# Antibody Fv substitutions against a DUF3828 protein

The target is a DUF3828 domain-containing protein from Hyphomicrobiales.

Target sequence: MNWIGPVIGGALFVAGLLTSAGPGLAAGSDDGFATFWTQFKAAVGKSDQKAVSDMIKYPVLYQDLRRAAEFPVIWKGAFRPAHRACLAKQKPVKDTSPKGVVTYSAFCDSIIYSFAKDESGWKLTDFGVDD

Starting Fv, numbered sequentially along each chain: VH: QVQLVQSGAELKKPGASVKLSCKASGYTFTDNKDSWVKQATGQGLEWIGEIFPETDIAYYNEKFKGRATLTADKSTSTAYMELRSLRSEDSAVYFCARSLSYPGPDIWGTGTTVTVSS VL: DIQMTQSPSSLSASVGDRVTITCKASDHIRKFVAWYQQKPGQAPRLLISGASKLATGVPSRFSGSGTGKDYTLTISSLQPEDFATYYCQQLLEPPDTFGGGTKVEIK

Structure prediction before any mutation:
């Protein structure tokens, strides 16, 4: 079934790539994404489906609007072995909107995985299609 | 042939329970949501709830929460709705529908008439 | 809960007329809207999904449009077989609320 949602083309070369601080800064010089990303990759690499699902903000757009109950559809389509291997090697690209909203994007096999922070922390919030 | 076959008409007394069935055929039951919709005579459509059989997770309209229970039997490709503590206002046709992800419900059963009378 | 306010509740029209039915959602529903036709004694039939996508086997005189909170079903040239009640439904978040229905009567 075709995607009906917008494609976020990875917003490459966002100014956010330049906001990183040098090594050795106290924790809190960044927005906490690196810690989340390490945890996300670990969960994906172990095929820990519950942990991966808990890192998604529902409802999420993947081919259709998906609620948490439908996570098996997301896993089968967006976390195939090739996707999991690709995600293990990705360095997500930071983007900062004009209103200061920070997102990160990873790109694997025509899927754009978009991450944003809410009150509960970082979450996977969107699956885009690279057309 | 893709279809949903619903159980036959039910006649119940107030206070009883009813369990309606909805058997799927011609398709993969666990890849789709099963929704339930009430329509009293001459009235509109009222969403009761939905269940995703792969996970058994269900969502309910608050109006029916506590009285309705949705279940799914993956081995028989059959969804069920149980409605407890029946009242006269529960007299209606009850439809089941199977959603494809994108459009929502696109395959509907023909409905089961439930009559609640003293 | 997201409410769907459908109007009009009923209408009469002649064969060949253009008929427009509207639904207004109480919150933005991002085009997660379906439209159904229901004839007496039958189950509903899906006409339109995703606000504007025509379902398989549905005549091209039916169309849907809208964004945000405001959605429209149009019958471009009413036919005798279009006598029915029409419903919208939001599918963004449970409960998946229906509009109150529009009964279309043909003169």

All structures and binding effects here are predicted by computation, and none is measured.

## Around target Arg67 and Glu70

The first mutant has glutamate in place of heavy-chain Lys33 and arginine in place of heavy-chain Phe52. It is predicted to weaken binding, so the starting design remains the reference. There, Lys33 forms a salt bridge with target Glu70, while Phe52 rests against target Ala69, Glu70 and Pro72. The mutant cannot be placed reliably on the target, so repulsion from Glu70 and lost aromatic packing are only plausible explanations.

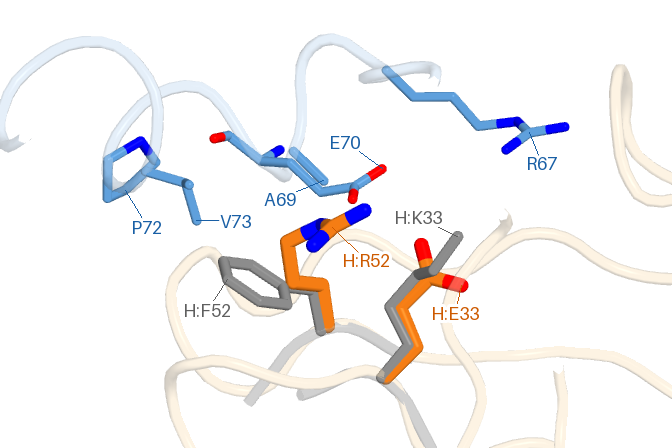
Heavy-chain Lys33 to glutamate and Phe52 to arginine, overlaid on the earlier pose, with old side chains gray, new ones orange and target Arg67, Ala69, Glu70, Pro72 and Val73 blue. Each close-up shows one of several predicted models, with close polar atoms joined by dashes; the text goes by what most predictions agree on, which may be fewer bonds.

Next come tyrosine in place of light-chain Leu91 and leucine in place of light-chain Asp96. The predicted effect is positive, and this mutant becomes the reference. Tyr91 keeps the backbone hydrogen bond to target Arg67 and adds packing against target Leu65, while heavy-chain Tyr102 gains contact with target Gln63. Leu96 only grazes Arg67, giving up the aspartate's salt bridge. Heavy-chain Lys33 loses both its bridge to target Glu70 and its proximity to the like-charged Arg67. The added packing may outweigh the lost ion pairs, though neither substitution is tested alone.

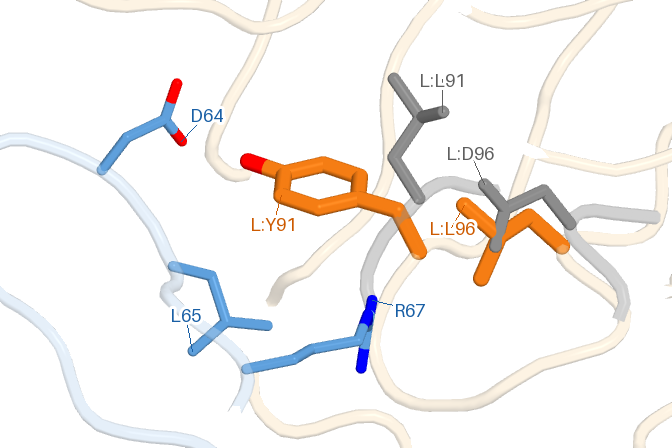
Light-chain Leu91 to tyrosine and Asp96 to leucine, with target Asp64, Leu65 and Arg67.

## The CDR3 loops and their surroundings

Lysine in place of heavy-chain Leu100 is predicted to be harmful and is not kept. Either side chain only brushes target Asp64, but the Fv shifts. Heavy-chain Asp31 loses its salt bridge to target Lys76, and heavy-chain Phe52 leaves target Ala69. The new charge may act indirectly, by unsettling CDR-H3.

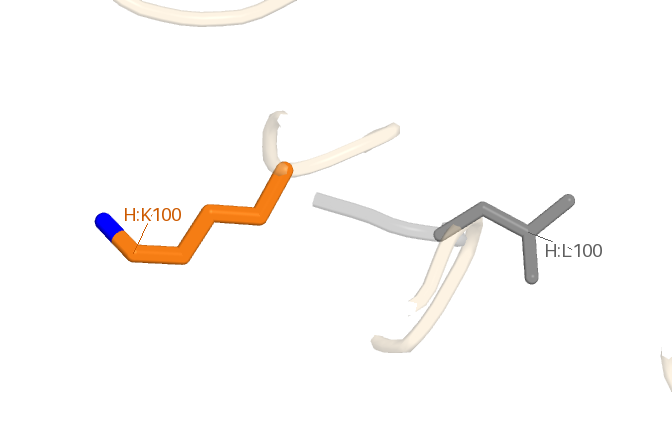
Heavy-chain Leu100 to lysine, with the earlier binder overlaid on the new pose.

Valine in place of light-chain Pro94 is predicted to strengthen binding and joins the reference. Both residues lie against target Arg67, so the contacts do not explain the gain. Valine may offer similar nonpolar packing from a less constrained backbone.

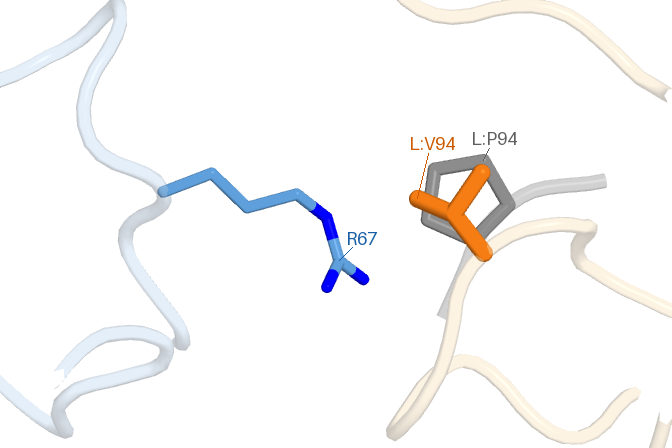
Light-chain Pro94 to valine, beside target Arg67.

Serine in place of heavy-chain Gly104, together with arginine in place of light-chain Lys31, is predicted to be helpful, and both carry forward. Neither position holds a lasting target contact before or after. Nearby, however, heavy-chain Ser101 and Tyr102 gain backbone hydrogen bonds to target Asp64 and Arg66, respectively, and heavy-chain Pro103 meets target Gln63. Replacing a flexible glycine may settle CDR-H3, but the arginine's share cannot be separated.

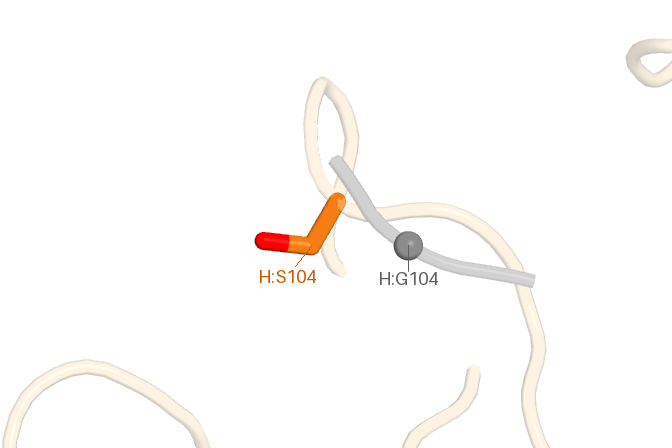
Heavy-chain Gly104 to serine.

With serine in place of both heavy-chain Tyr102 and Pro103, the predicted effect is strongly negative, and the reference stands. Ser102 retains the backbone hydrogen bond to target Asp64 but loses the one to Arg66, along with the packing against Gln63 and Asp64. Ser103 trades its Gln63 contact for a hydrogen bond to the backbone of target Leu65. That bond apparently cannot replace the surface the two rings cover.

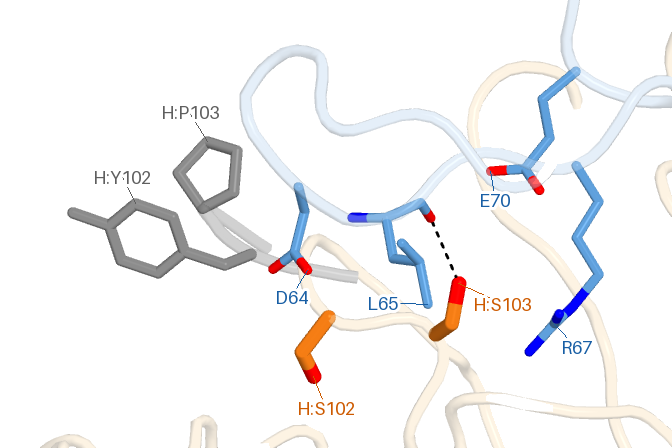
Heavy-chain Tyr102 and Pro103 to serines, with target Asp64, Leu65, Arg67 and Glu70.

Threonine in place of heavy-chain Pro53, with alanine in place of heavy-chain Tyr102, is predicted to weaken binding greatly. Neither is kept. Position 53 has no stable target contact in either form, whereas Ala102 loses the tyrosine's whole hold on target Gln63, Asp64 and Arg66, and the Fv moves. The missing ring is the likelier cause, though removing the proline could also reshape CDR-H2.

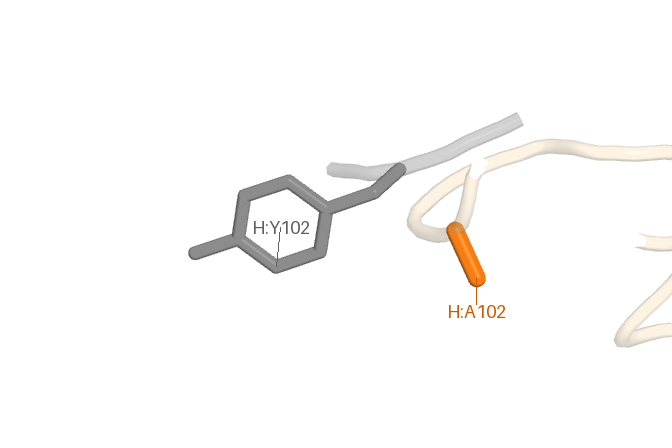
Heavy-chain Tyr102 to alanine, with the earlier binder overlaid on the new pose.

Glycine in place of heavy-chain Asp56 and valine in place of light-chain Ile29 are together predicted to be harmless, with no clear benefit, so the reference is unchanged. Neither the old nor the new residues engage the target consistently, which fits the neutral result.

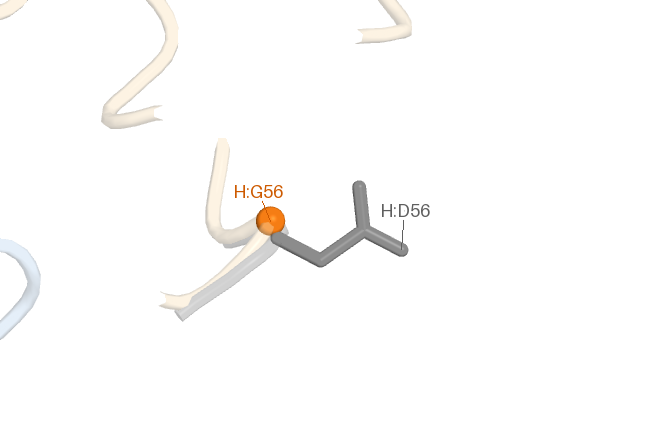
Heavy-chain Asp56 to glycine.

Alanine in place of heavy-chain Tyr102, now alone, is predicted to be very harmful and is dropped. Its methyl group scarcely reaches target Gln63 and Asp64, the backbone hydrogen bonds at this position disappear, and heavy-chain Pro103 loses Gln63 too. This isolates the importance of Tyr102, whose ring probably both packs against the target and positions the backbone for bonding.

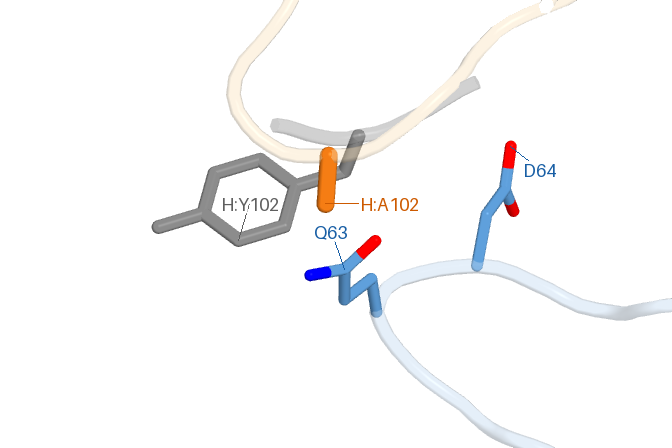
Heavy-chain Tyr102 to alanine, with target Gln63 and Asp64.

## CDR-H2 and CDR-L3 along the target loop and helix

For glutamate in place of heavy-chain Asp31 and phenylalanine in place of heavy-chain Thr55, the predicted effect is negative, and the reference stays. Glu31 keeps the charge but not the salt bridge to target Lys76. Phe55 touches target Pro72 and Val73, yet lacks the threonine's hydrogen bond to the backbone of target Ala69. The Fv shifts, and heavy-chain Phe52 leaves Ala69 and Pro72. Larger side chains may fit poorly at this edge of the helix.

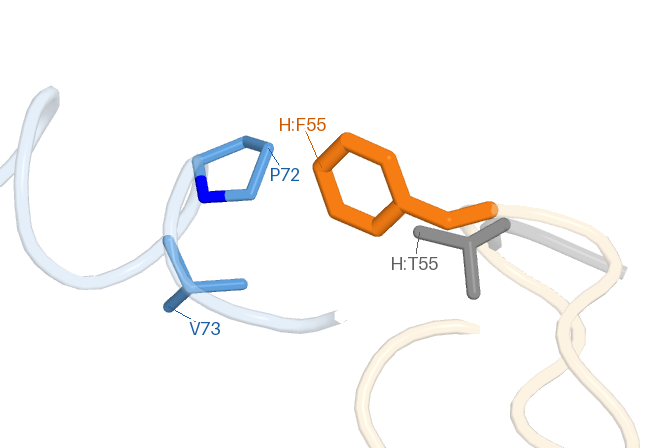
Heavy-chain Thr55 to phenylalanine, with target Pro72 and Val73.

A mutant with phenylalanine in place of heavy-chain Tyr59 and isoleucine in place of light-chain Val94 is predicted to weaken binding sharply and is set aside. Ile94 meets target Arg67 as valine does. Phe59 still lies against target Arg67 and Ala69 and adds Glu70, but has no hydroxyl to bond with the Ala69 backbone. The Fv repositions, suggesting that this bond helps set its orientation.

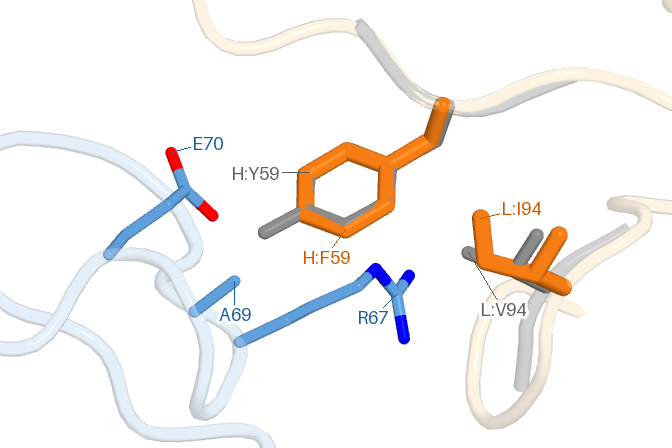
Heavy-chain Tyr59 to phenylalanine and light-chain Val94 to isoleucine, with target Arg67, Ala69 and Glu70.

Phenylalanine in place of both heavy-chain Tyr59 and light-chain Tyr91 has a strongly negative predicted effect and is not adopted. Phe91 preserves the contacts with target Leu65 and Arg67, while Phe59 again loses the bond to target Ala69 and the pose changes. The repeated pattern points to the Tyr59 hydroxyl without isolating it.

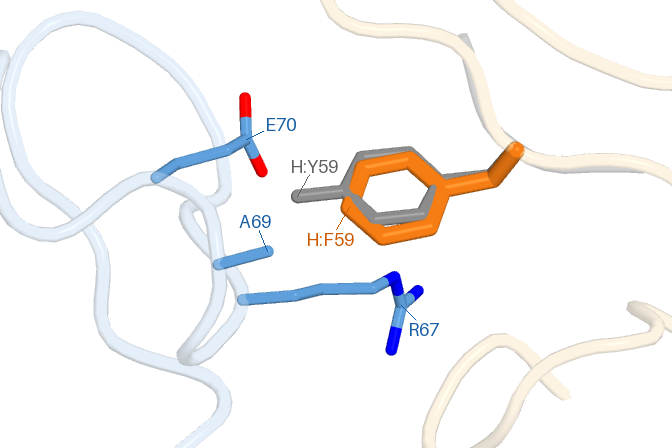
Heavy-chain Tyr59 to phenylalanine, with target Arg67, Ala69 and Glu70.

Isoleucine in place of heavy-chain Tyr59, combined with alanine in place of heavy-chain Tyr102, is predicted to be very harmful, and the reference holds. In the shifted pose, Ile59 contacts target Arg67, Ala69 and Glu70 without the hydrogen bond, and Ala102 only skims target Asp64. Since the alanine alone is already very costly, this says little about the isoleucine.

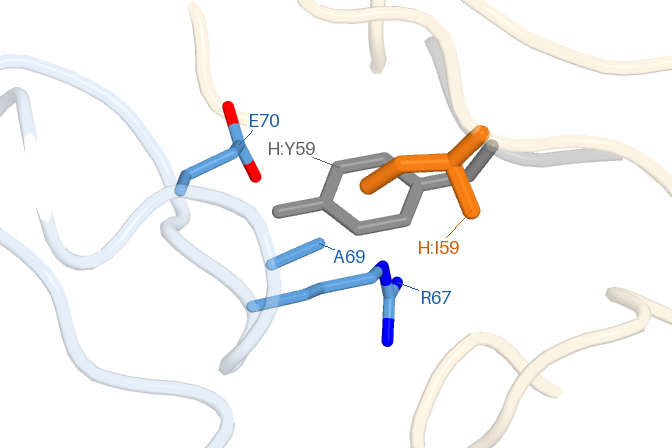
Heavy-chain Tyr59 to isoleucine, with target Arg67, Ala69 and Glu70.

Arginine in place of light-chain Tyr91 and glutamine in place of light-chain Leu92 are predicted to weaken binding greatly, and both are discarded. Their backbone hydrogen bonds to target Arg67 survive, and Gln92 reaches target Pro59, but position 91 no longer covers target Leu65 and the Fv moves. Charged or polar side chains probably suit this nonpolar patch poorly.

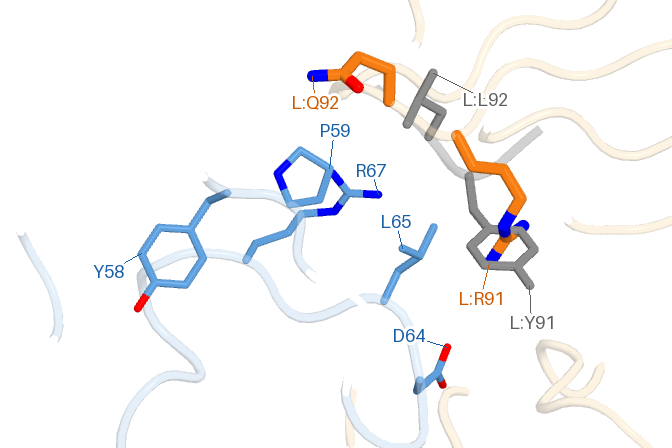
Light-chain Tyr91 to arginine and Leu92 to glutamine, with target Tyr58, Pro59, Asp64, Leu65 and Arg67.

With tyrosine in place of both heavy-chain Phe52 and Leu100, the predicted effect is strongly negative, and neither is retained. Phe52 spans target Ala69, Glu70, Pro72 and Val73, whereas Tyr52 keeps only Glu70. Tyr100 grazes target Gln63 instead of Asp64, and neighboring heavy-chain Ser101 and Tyr102 lose their backbone bonds to Asp64. A hydroxyl on a largely nonpolar surface, extra bulk in CDR-H3, or both could be responsible.

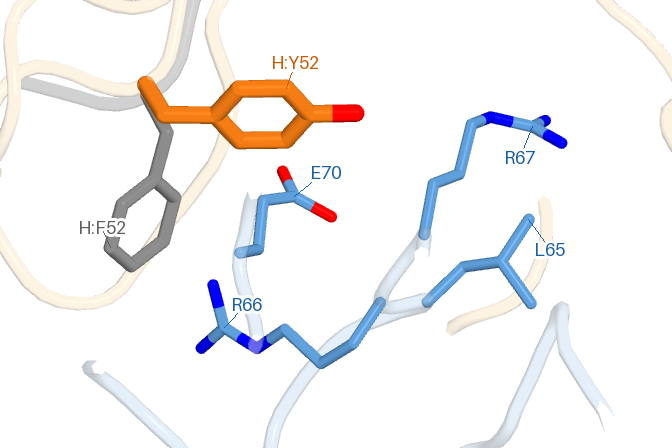
Heavy-chain Phe52 to tyrosine, with target Leu65, Arg66, Arg67 and Glu70.

## The whole interface

The best design carries heavy-chain Ser104 and light-chain Arg31, Tyr91, Val94 and Leu96. It is predicted to bind far better than the starting Fv, and its interface is modelled with confidence.

Final Fv: VH: QVQLVQSGAELKKPGASVKLSCKASGYTFTDNKDSWVKQATGQGLEWIGEIFPETDIAYYNEKFKGRATLTADKSTSTAYMELRSLRSEDSAVYFCARSLSYPSPDIWGTGTTVTVSS VL: DIQMTQSPSSLSASVGDRVTITCKASDHIRRFVAWYQQKPGQAPRLLISGASKLATGVPSRFSGSGTGKDYTLTISSLQPEDFATYYCQQYLEVPLTFGGGTKVEIK

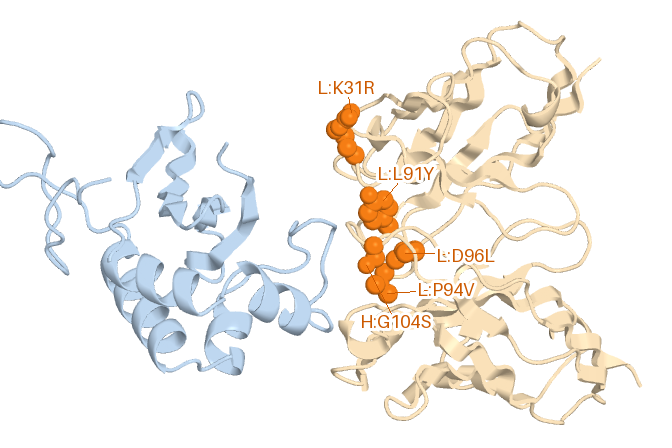
The final complex, with the target pale blue, the binder pale orange and side chains that differ from the start as orange spheres.

The predictions favor aromatic packing and hydrogen bonds involving backbone atoms along the target loop from Gln63 to Glu70. The clearest requirement is heavy-chain Tyr102 against target Gln63 and Asp64. Paired substitutions also support heavy-chain Tyr59, with its hydroxyl at target Ala69, and heavy-chain Phe52, with its nonpolar ring at target Pro72 and Val73. Beside that helix, they favor keeping the short heavy-chain Thr55 and Asp31, the latter paired with target Lys76.

On the light chain, the favored arrangement has Tyr91 joining Phe32 over target Leu65, and Val94 against target Arg67. A salt bridge to Arg67 appears dispensable, and residues with no direct contact can still matter, perhaps by shaping the loops.

The predictions argue against shrinking heavy-chain Tyr102 or putting lysine at heavy-chain position 100. Less directly, they argue against removing the hydroxyl of heavy-chain Tyr59, adding polarity at heavy-chain Phe52, and putting charged or strongly polar side chains at light-chain positions 91 and 92.